The target is a polymerase nucleotidyl transferase domain-containing protein from Spirochaetota, possibly a single domain of it: MESANEIMNTILENKDRIKQYGVRKIGIFGSYARGEQNADSDVDLVAEFEDGAKNFDSYMELCFFLEEILHKKVDVLTPEGIDPLMKPGIEKETMYERL

The starting binder is an antibody Fv, with heavy and light variable domains: VH: EVQLQQSGPELVQPGASVKISCKTSGYDFDNSVMHWVKQSHGKSLEWIGGIAVSKEMSSYKQSFKDKATLTVDKSSSTAYMELNSLTSEDSAVYYCATNLFAYWGQGTLVTVSA VL: DILLTQSPAILSVSPGERVSFSCRASQSVSKYLHWFQQRINGSPRLLIEYASKLKSGIPSRFSGSGSGTDFTLTINSVESEDIADYYCQQTFKRPTTFGSGTKLEIK

The predicted pose of the binder on its target:
Amino acid sequence: MESANEIMNTILENKDRIKQYGVRKIGIFGSYARGEQNADSDVDLVAEFEDGAKNFDSYMELCFFLEEILHKKVDVLTPEGIDPLMKPGIEKETMYERL
Amino acid sequence: EVQLQQSGPELVQPGASVKISCKTSGYDFDNSVMHWVKQSHGKSLEWIGGIAVSKEMSSYKQSFKDKATLTVDKSSSTAYMELNSLTSEDSAVYYCATNLFAYWGQGTLVTVSA
Amino acid sequence: DILLTQSPAILSVSPGERVSFSCRASQSVSKYLHWFQQRINGSPRLLIEYASKLKSGIPSRFSGSGSGTDFTLTINSVESEDIADYYCQQTFKRPTTFGSGTKLEIK
């Protein structure tokens, strides 16, 4: 199983392409961040977009690219879409990198 | 003027395949995402998948992953969706849509005979 | 997948009345909620994007509001040409999903 660090390293190796989708910051949370993943686990990501950059097409192209480079399904949230009750826990476990 | 012109209605036998075309004009096809949407009679709209034209990368709703195949021909600015192994449950109107669902084709009726 | 529940299934109003359509998401979609009109035998037509942004060419009698999980489309004075089905769509995450629809009838 890939670790959260290995996934983040792959993301950072491709950061110039990811920035082209309008992403300025990305984080890993969920089962990968807790070390509880299995072979079929989705990668839970939080992506912070530059103001005005997110739309469904750019979001979908980002998901396409991330799934391609990671060889896994991804679930991408944005900070504003995180349930307020879950947000402190997600923020505590999330491994972030600024791109 | 943006236009998405779909191929005409299809009446097909169960088990067959069909390939629907969506010919585009009036916008930058190469740097767009084309989406496909199913509407069964009297029912809501269901996203099938989308294809990013420039990179020819596609994503599908899980239930359509083994049913639909999205392709493009950049030289003719045309998108295609092929549906395989048709059953009566595939009888529906199929739409292409682009520019964040702001532009839609006229729809293609697919009828799978019993 | 994010489920969008529209209510009621059918709205029946007289010309000139104010009508509101409800769309509720199973989880927050922020403002990534859009509204479509579909007339009989027609293609979907985008009315409102991002909860409240009226598309160019759409009459000003249409408006949208809400964020998170609860969204409303309003027609402030219904006209006969507004007879159609209305759908909400979320584009917050894949797969994009549509609501079950509300049919508007003019009595």

The site is largely helical. Target Phe56, Met60 and Phe64 form a hydrophobic strip beside the acidic Asp57 and Glu61, with Lys54, Glu80 and Gly81 facing the light chain. Numbering runs sequentially along each chain and follows no antibody scheme. All structures and binding effects here are computed, and none is measured.

## Light-chain Phe92 to Asp

Mutating light-chain Phe92 to Asp, in CDR-L3, gives a better predicted binder. The ring rests against target Gly81, whereas Asp forms a salt bridge and a backbone hydrogen bond with target Lys54. Light-chain Ser30 and Lys93 also gain contacts with target Glu80 and Gly81, respectively. Charge pairing probably helps, and this variant becomes the baseline, the design that subsequent mutations build on.

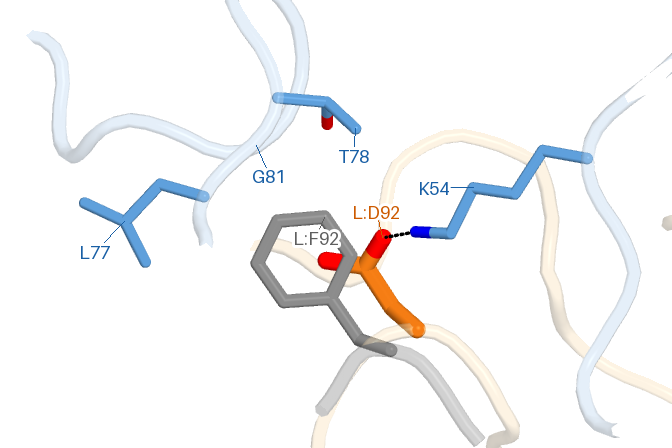
Light-chain Phe92 to Asp near target Lys54 and Gly81, with the old side chain gray, the new one orange and target residues blue. Each close-up shows one of several predicted models, with close polar atoms joined by dashes; the text goes by what most predictions agree on, which may be fewer bonds.

## Heavy-chain Lys55 and Met57

In CDR-H2, heavy-chain Lys55 to Leu with Met57 to Ile comes out far behind in the prediction. Ile still lies against target Phe64. Leu removes a positive charge near target Arg17 but only grazes that residue and Tyr21. The contacts do not explain so large a drop, and neither mutation can be blamed alone.

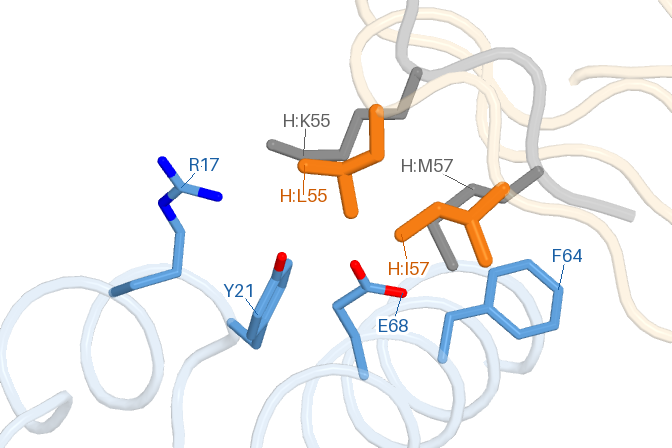
Heavy-chain Lys55 to Leu and Met57 to Ile, with target Arg17, Tyr21, Phe64 and Glu68.

## Heavy-chain Met57 to Leu

Heavy-chain Met57 to Leu leaves the prediction about level. Either hydrophobic side chain covers target Phe64. Elsewhere, heavy-chain Lys55 gains a salt bridge to target Glu68, while light-chain Ser30 loses touch with target Glu80. The baseline keeps Met.

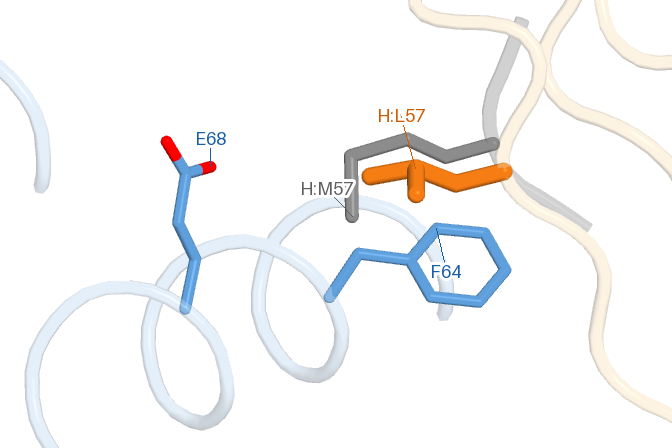
Heavy-chain Met57 to Leu beside target Phe64 and Glu68.

## Heavy-chain Leu100 to Lys

Changing heavy-chain Leu100 to Lys, in CDR-H3, comes out ahead in the prediction and is kept. Lys gives up packing against target Phe56, retains it against Asn55 and Asp57, and adds a backbone hydrogen bond with Asp57. A positive side chain plausibly suits this acidic neighbor. The bridge between heavy-chain Lys55 and target Glu68 appears here too.

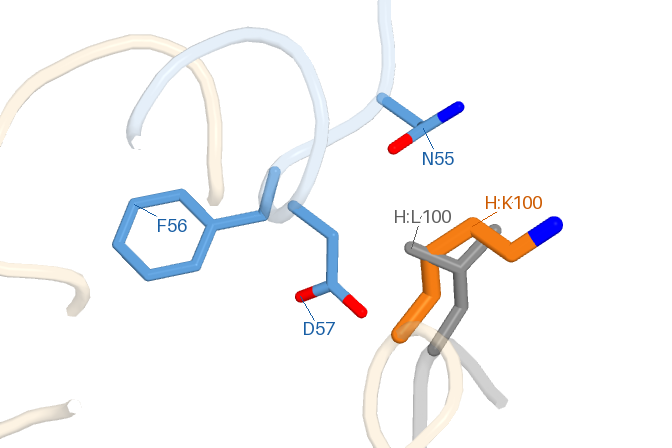
Heavy-chain Leu100 to Lys with target Asn55, Phe56 and Asp57.

## Light-chain Ser28 and Tyr50

Light-chain Ser28 to Thr in CDR-L1, together with Tyr50 to Phe in CDR-L2, makes a better predicted binder. Ser only brushes target Glu80, while Thr, with its extra methyl group, settles against target Gly81. Phe loses the tyrosine's hydrogen bond to the backbone of target Lys54. The new packing may outweigh that loss, but the effects are not separated. Both mutations join the baseline.

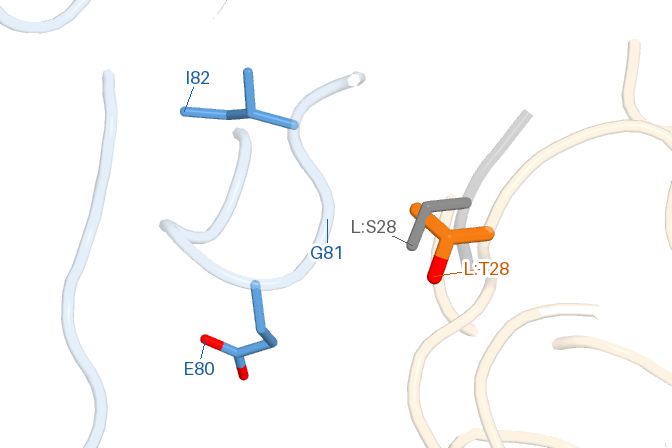
Light-chain Ser28 to Thr near target Glu80, Gly81 and Ile82.

## Light-chain Tyr32 to Arg

With light-chain Tyr32 changed to Arg in CDR-L1, the variant is a much poorer predicted binder. Both residues lie against target Lys54, and Arg adds a salt bridge to target Glu80. However, it also replaces an aromatic ring with a positive charge right beside that lysine, which probably costs more than the bridge returns.

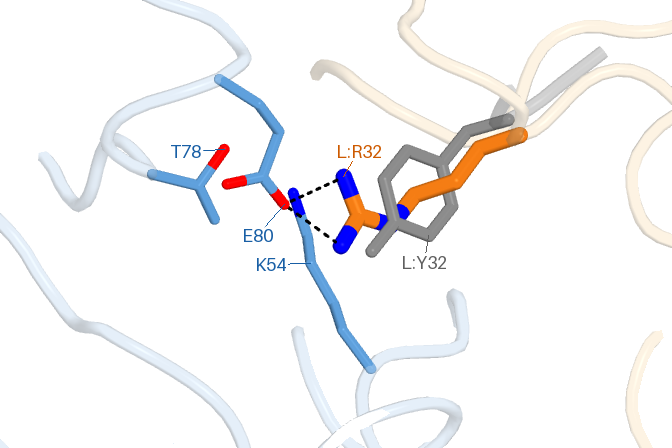
Light-chain Tyr32 to Arg with target Lys54, Thr78 and Glu80.

## Heavy-chain Glu56 to Asp

Shortening heavy-chain Glu56 to Asp, in CDR-H2, makes little difference to the prediction. The charge is preserved and neither residue holds a steady contact with the target. Glu stays.

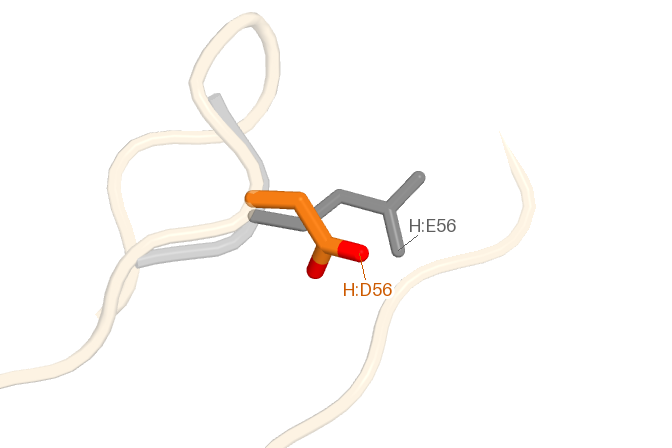
Heavy-chain Glu56 to Asp, with no target residue close enough to draw.

## Heavy-chain Gly50 to Trp

Heavy-chain Gly50 to Trp, also in CDR-H2, falls far behind in the prediction. Gly hardly reaches the target, while Trp presses against target Met60 and Glu61. Despite some light-chain gains, heavy-chain Val33, Ala52 and Lys55 lose their respective contacts with target Met60, Phe64 and Glu68. The bulky ring seems to crowd out its neighbors.

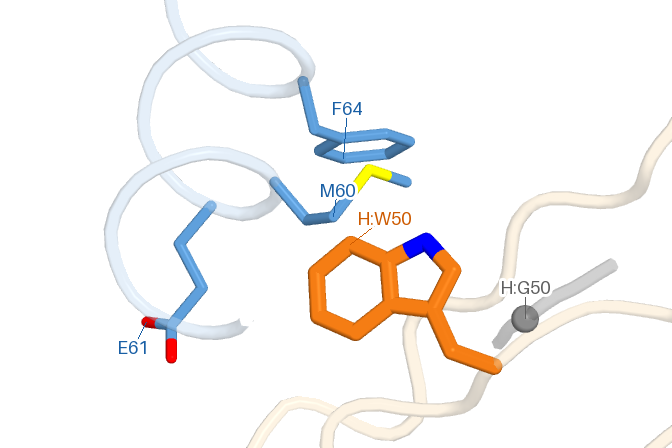
Heavy-chain Gly50 to Trp with target Met60, Glu61 and Phe64.

## Heavy-chain Ala52 and Ser54

Two CDR-H2 mutations, heavy-chain Ala52 to Ser and Ser54 to Ile, yield a better predicted binder, and both carry forward. Ser52 preserves the contact with target Phe64 and adds a hydrogen bond to target Glu61. Heavy-chain Lys55 switches its salt bridge from target Glu68 to Glu61, hydrogen bonds to target Tyr21 and meets target Phe64.

This network is a plausible source of the gain. Heavy-chain position 54 has no lasting target contact before or after, though an indirect contribution remains possible.

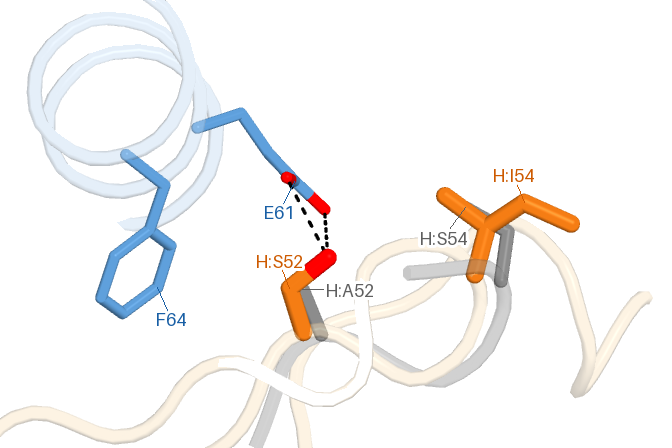
Heavy-chain Ala52 to Ser and Ser54 to Ile, with target Glu61 and Phe64.

## Light-chain Thr96 to Ile

In CDR-L3, light-chain Thr96 to Ile gives a poorer predicted binder. Both residues touch target Phe56, but with Ile present, heavy-chain Phe101 no longer does. Light-chain Thr28 also loses target Gly81, and light-chain Arg94 loses its hydrogen bond to the backbone of target Val74. The larger side chain may disturb an already snug fit.

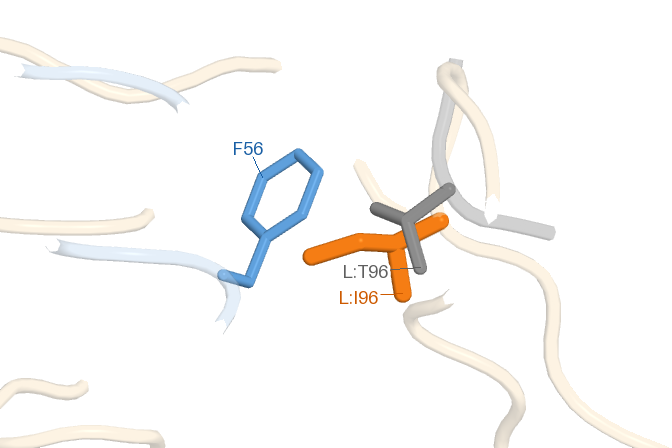
Light-chain Thr96 to Ile beside target Phe56.

## Heavy-chain Lys55 to Tyr

The prediction puts heavy-chain Lys55 to Tyr far behind the baseline. Lys bonds with target Tyr21 and Glu61 while lying along target Phe64 and Phe65. Tyr cannot supply the salt bridge, which may matter, but the variant cannot be placed reliably on the target, so its contacts are unknown.

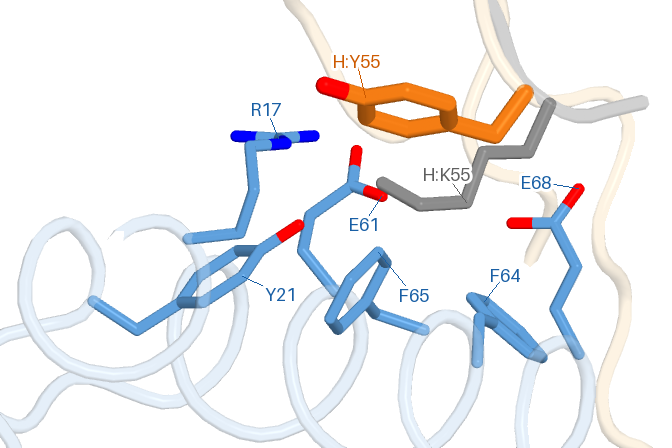
Heavy-chain Lys55 to Tyr, overlaid on the baseline's pose, near target Tyr21, Glu61, Phe64 and Phe65.

## Heavy-chain Gly50 and light-chain Asp92

Combining heavy-chain Gly50 to Ile with light-chain Asp92 to Thr roughly ties the baseline in the prediction. Ile reaches target Met60 and Phe64, but heavy-chain Val33 and Trp47 lose that methionine. Thr keeps the backbone hydrogen bond to target Lys54 without the salt bridge. Gains and losses may cancel, and neither mutation is kept.

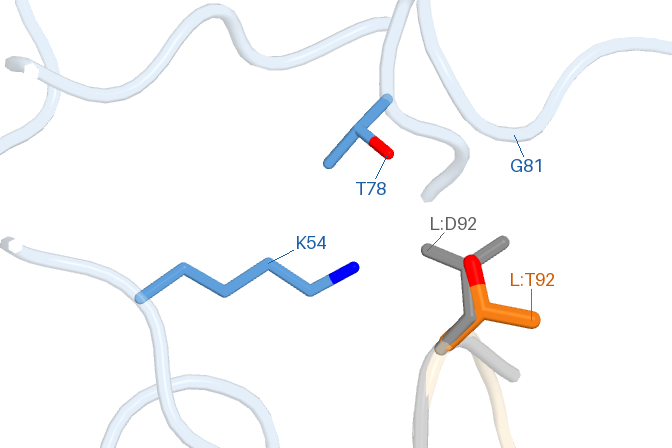
Light-chain Asp92 to Thr with target Lys54, Thr78 and Gly81.

## Heavy-chain Val33 and light-chain Lys31

Heavy-chain Val33 to His in CDR-H1, paired with light-chain Lys31 to Tyr in CDR-L1, comes out behind in the prediction. His adds a hydrogen bond to target Glu61 but lacks valine's contact with target Met60. Neither residue at light-chain position 31 engages the target steadily. Lost hydrophobic packing is a possible cause, though the pair leaves this unresolved.

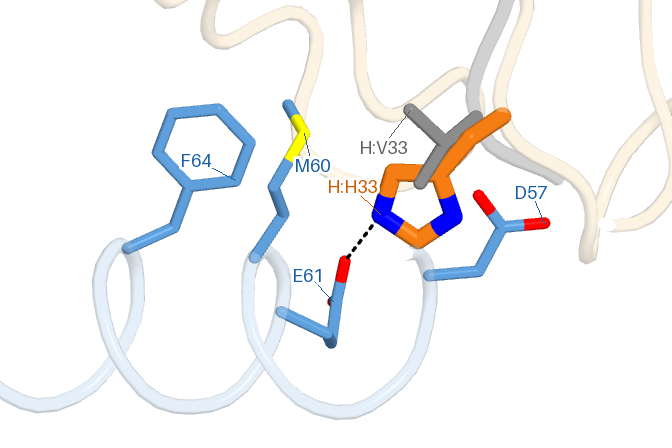
Heavy-chain Val33 to His near target Asp57, Met60 and Glu61.

## Heavy-chain Ser52 to Asp

Mutating heavy-chain Ser52 to Asp produces a poorer predicted binder. The hydrogen bond to target Glu61 gives way to two neighboring negative charges, and heavy-chain Lys55 loses target Tyr21, Glu61 and Phe64. Both repulsion and added bulk could contribute.

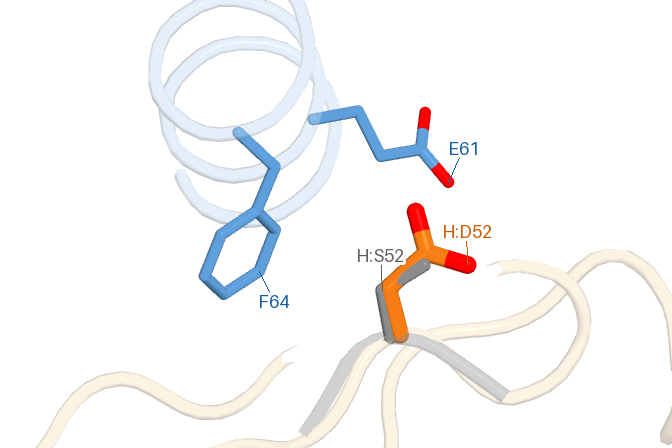
Heavy-chain Ser52 to Asp with target Glu61 and Phe64.

## Heavy-chain Lys55 to Arg

Heavy-chain Lys55 to Arg is about even with the baseline in the prediction. Also long and positive, Arg preserves the contacts with target Tyr21, Glu61, Phe64 and Phe65. An extra salt bridge to target Glu68 may be offset by the nearby positive charge of target Arg17. Lys remains.

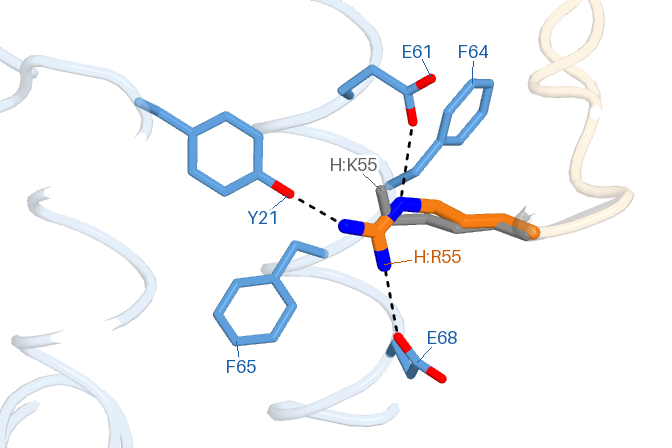
Heavy-chain Lys55 to Arg among target Tyr21, Glu61, Phe64, Phe65 and Glu68.

## Heavy-chain Met57 and light-chain Tyr32

Predicted binding is essentially unchanged by heavy-chain Met57 to Ser with light-chain Tyr32 to Phe. Ser still touches target Phe64. Phe stays against target Lys54 but loses the hydrogen bond to target Glu80, suggesting that the ring matters more than its hydroxyl. The baseline takes neither mutation.

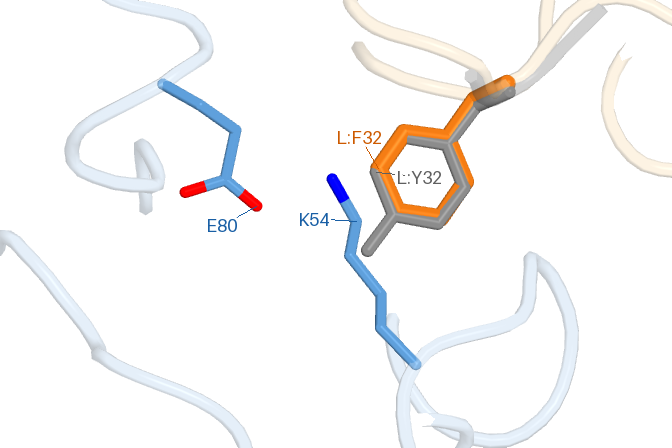
Light-chain Tyr32 to Phe beside target Lys54 and Glu80.

## Heavy-chain Ser52 and light-chain Tyr32

Heavy-chain Ser52 to Asn with light-chain Tyr32 to Phe makes a much poorer predicted binder. Phe again loses the bond to target Glu80, but that is tolerated in the previous variant, so suspicion falls on Asn. Although Asn still hydrogen bonds to target Glu61, heavy-chain Lys55 leaves target Tyr21, Glu61 and Phe64 for Glu68, perhaps displaced by its larger neighbor.

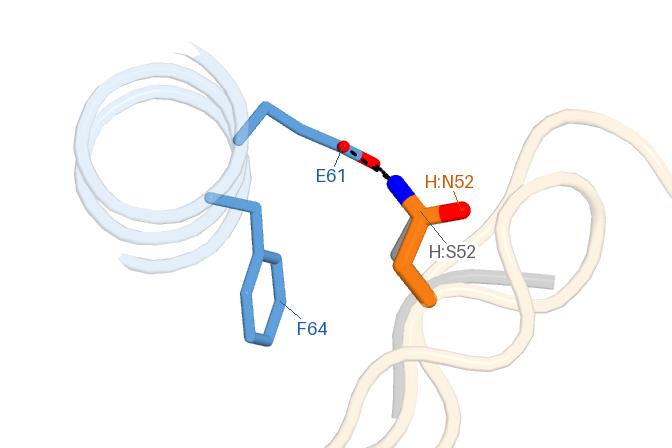
Heavy-chain Ser52 to Asn near target Glu61 and Phe64.

## Heavy-chain Ser52 to Arg

Heavy-chain Ser52 to Arg lands far behind in the prediction. Arg replaces serine's hydrogen bond to target Glu61 with a salt bridge. Meanwhile, heavy-chain Lys55 loses its bonds to target Glu61 and Tyr21, and heavy-chain Val33 loses target Met60. Arg appears to take over a partner that is already well served.

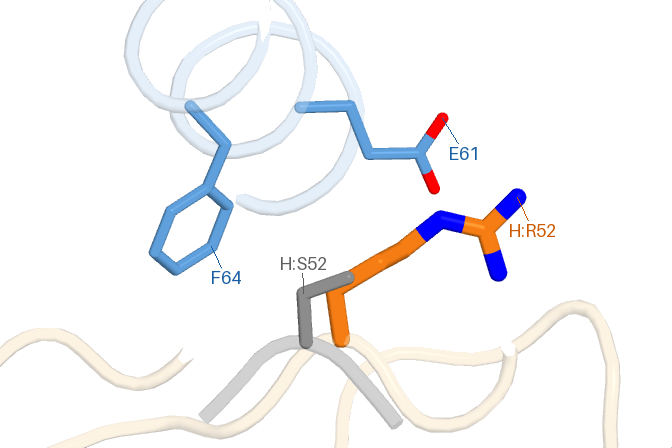
Heavy-chain Ser52 to Arg beside target Glu61 and Phe64.

## The final design

The best design overall carries heavy-chain Ala52 to Ser, Ser54 to Ile and Leu100 to Lys, plus light-chain Ser28 to Thr, Tyr50 to Phe and Phe92 to Asp. It is a far better predicted binder than the starting antibody, with a confidently modelled interface.

Its sequence is: VH: EVQLQQSGPELVQPGASVKISCKTSGYDFDNSVMHWVKQSHGKSLEWIGGISVIKEMSSYKQSFKDKATLTVDKSSSTAYMELNSLTSEDSAVYYCATNKFAYWGQGTLVTVSA VL: DILLTQSPAILSVSPGERVSFSCRASQTVSKYLHWFQQRINGSPRLLIEFASKLKSGIPSRFSGSGSGTDFTLTINSVESEDIADYYCQQTDKRPTTFGSGTKLEIK

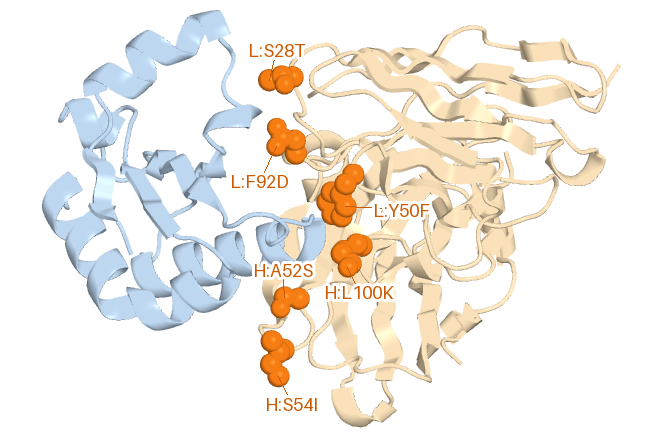
The final complex, with the target pale blue, the binder pale orange and side chains that differ from the start as orange spheres.

## What this target wants

The predictions favor preserving the fit around the hydrophobic strip. Heavy-chain His35, Trp47 and Phe101 join light-chain Thr91, Arg94 and Thr96 around target Phe56, while heavy-chain Val33 and Trp47 cover target Met60. Heavy-chain position 57, against target Phe64, looks more forgiving.

Around that strip, they favor complementary charges: Lys at heavy-chain 100 beside target Asp57, and Asp at light-chain 92 facing target Lys54, although Thr holds level there in a paired variant. Light-chain 32 appears to suit an aromatic ring. Near target Glu61, the preferred arrangement is a small Ser at heavy-chain 52 beside a long, positive Lys or Arg at heavy-chain 55.

The predictions disfavor a positive charge against target Lys54, an uncharged residue at heavy-chain 55, and extra bulk in the form of Trp at heavy-chain 50, Ile at light-chain 96, or Asp, Asn or Arg at heavy-chain 52. On this target, a new contact seems most useful when it leaves the neighboring network intact.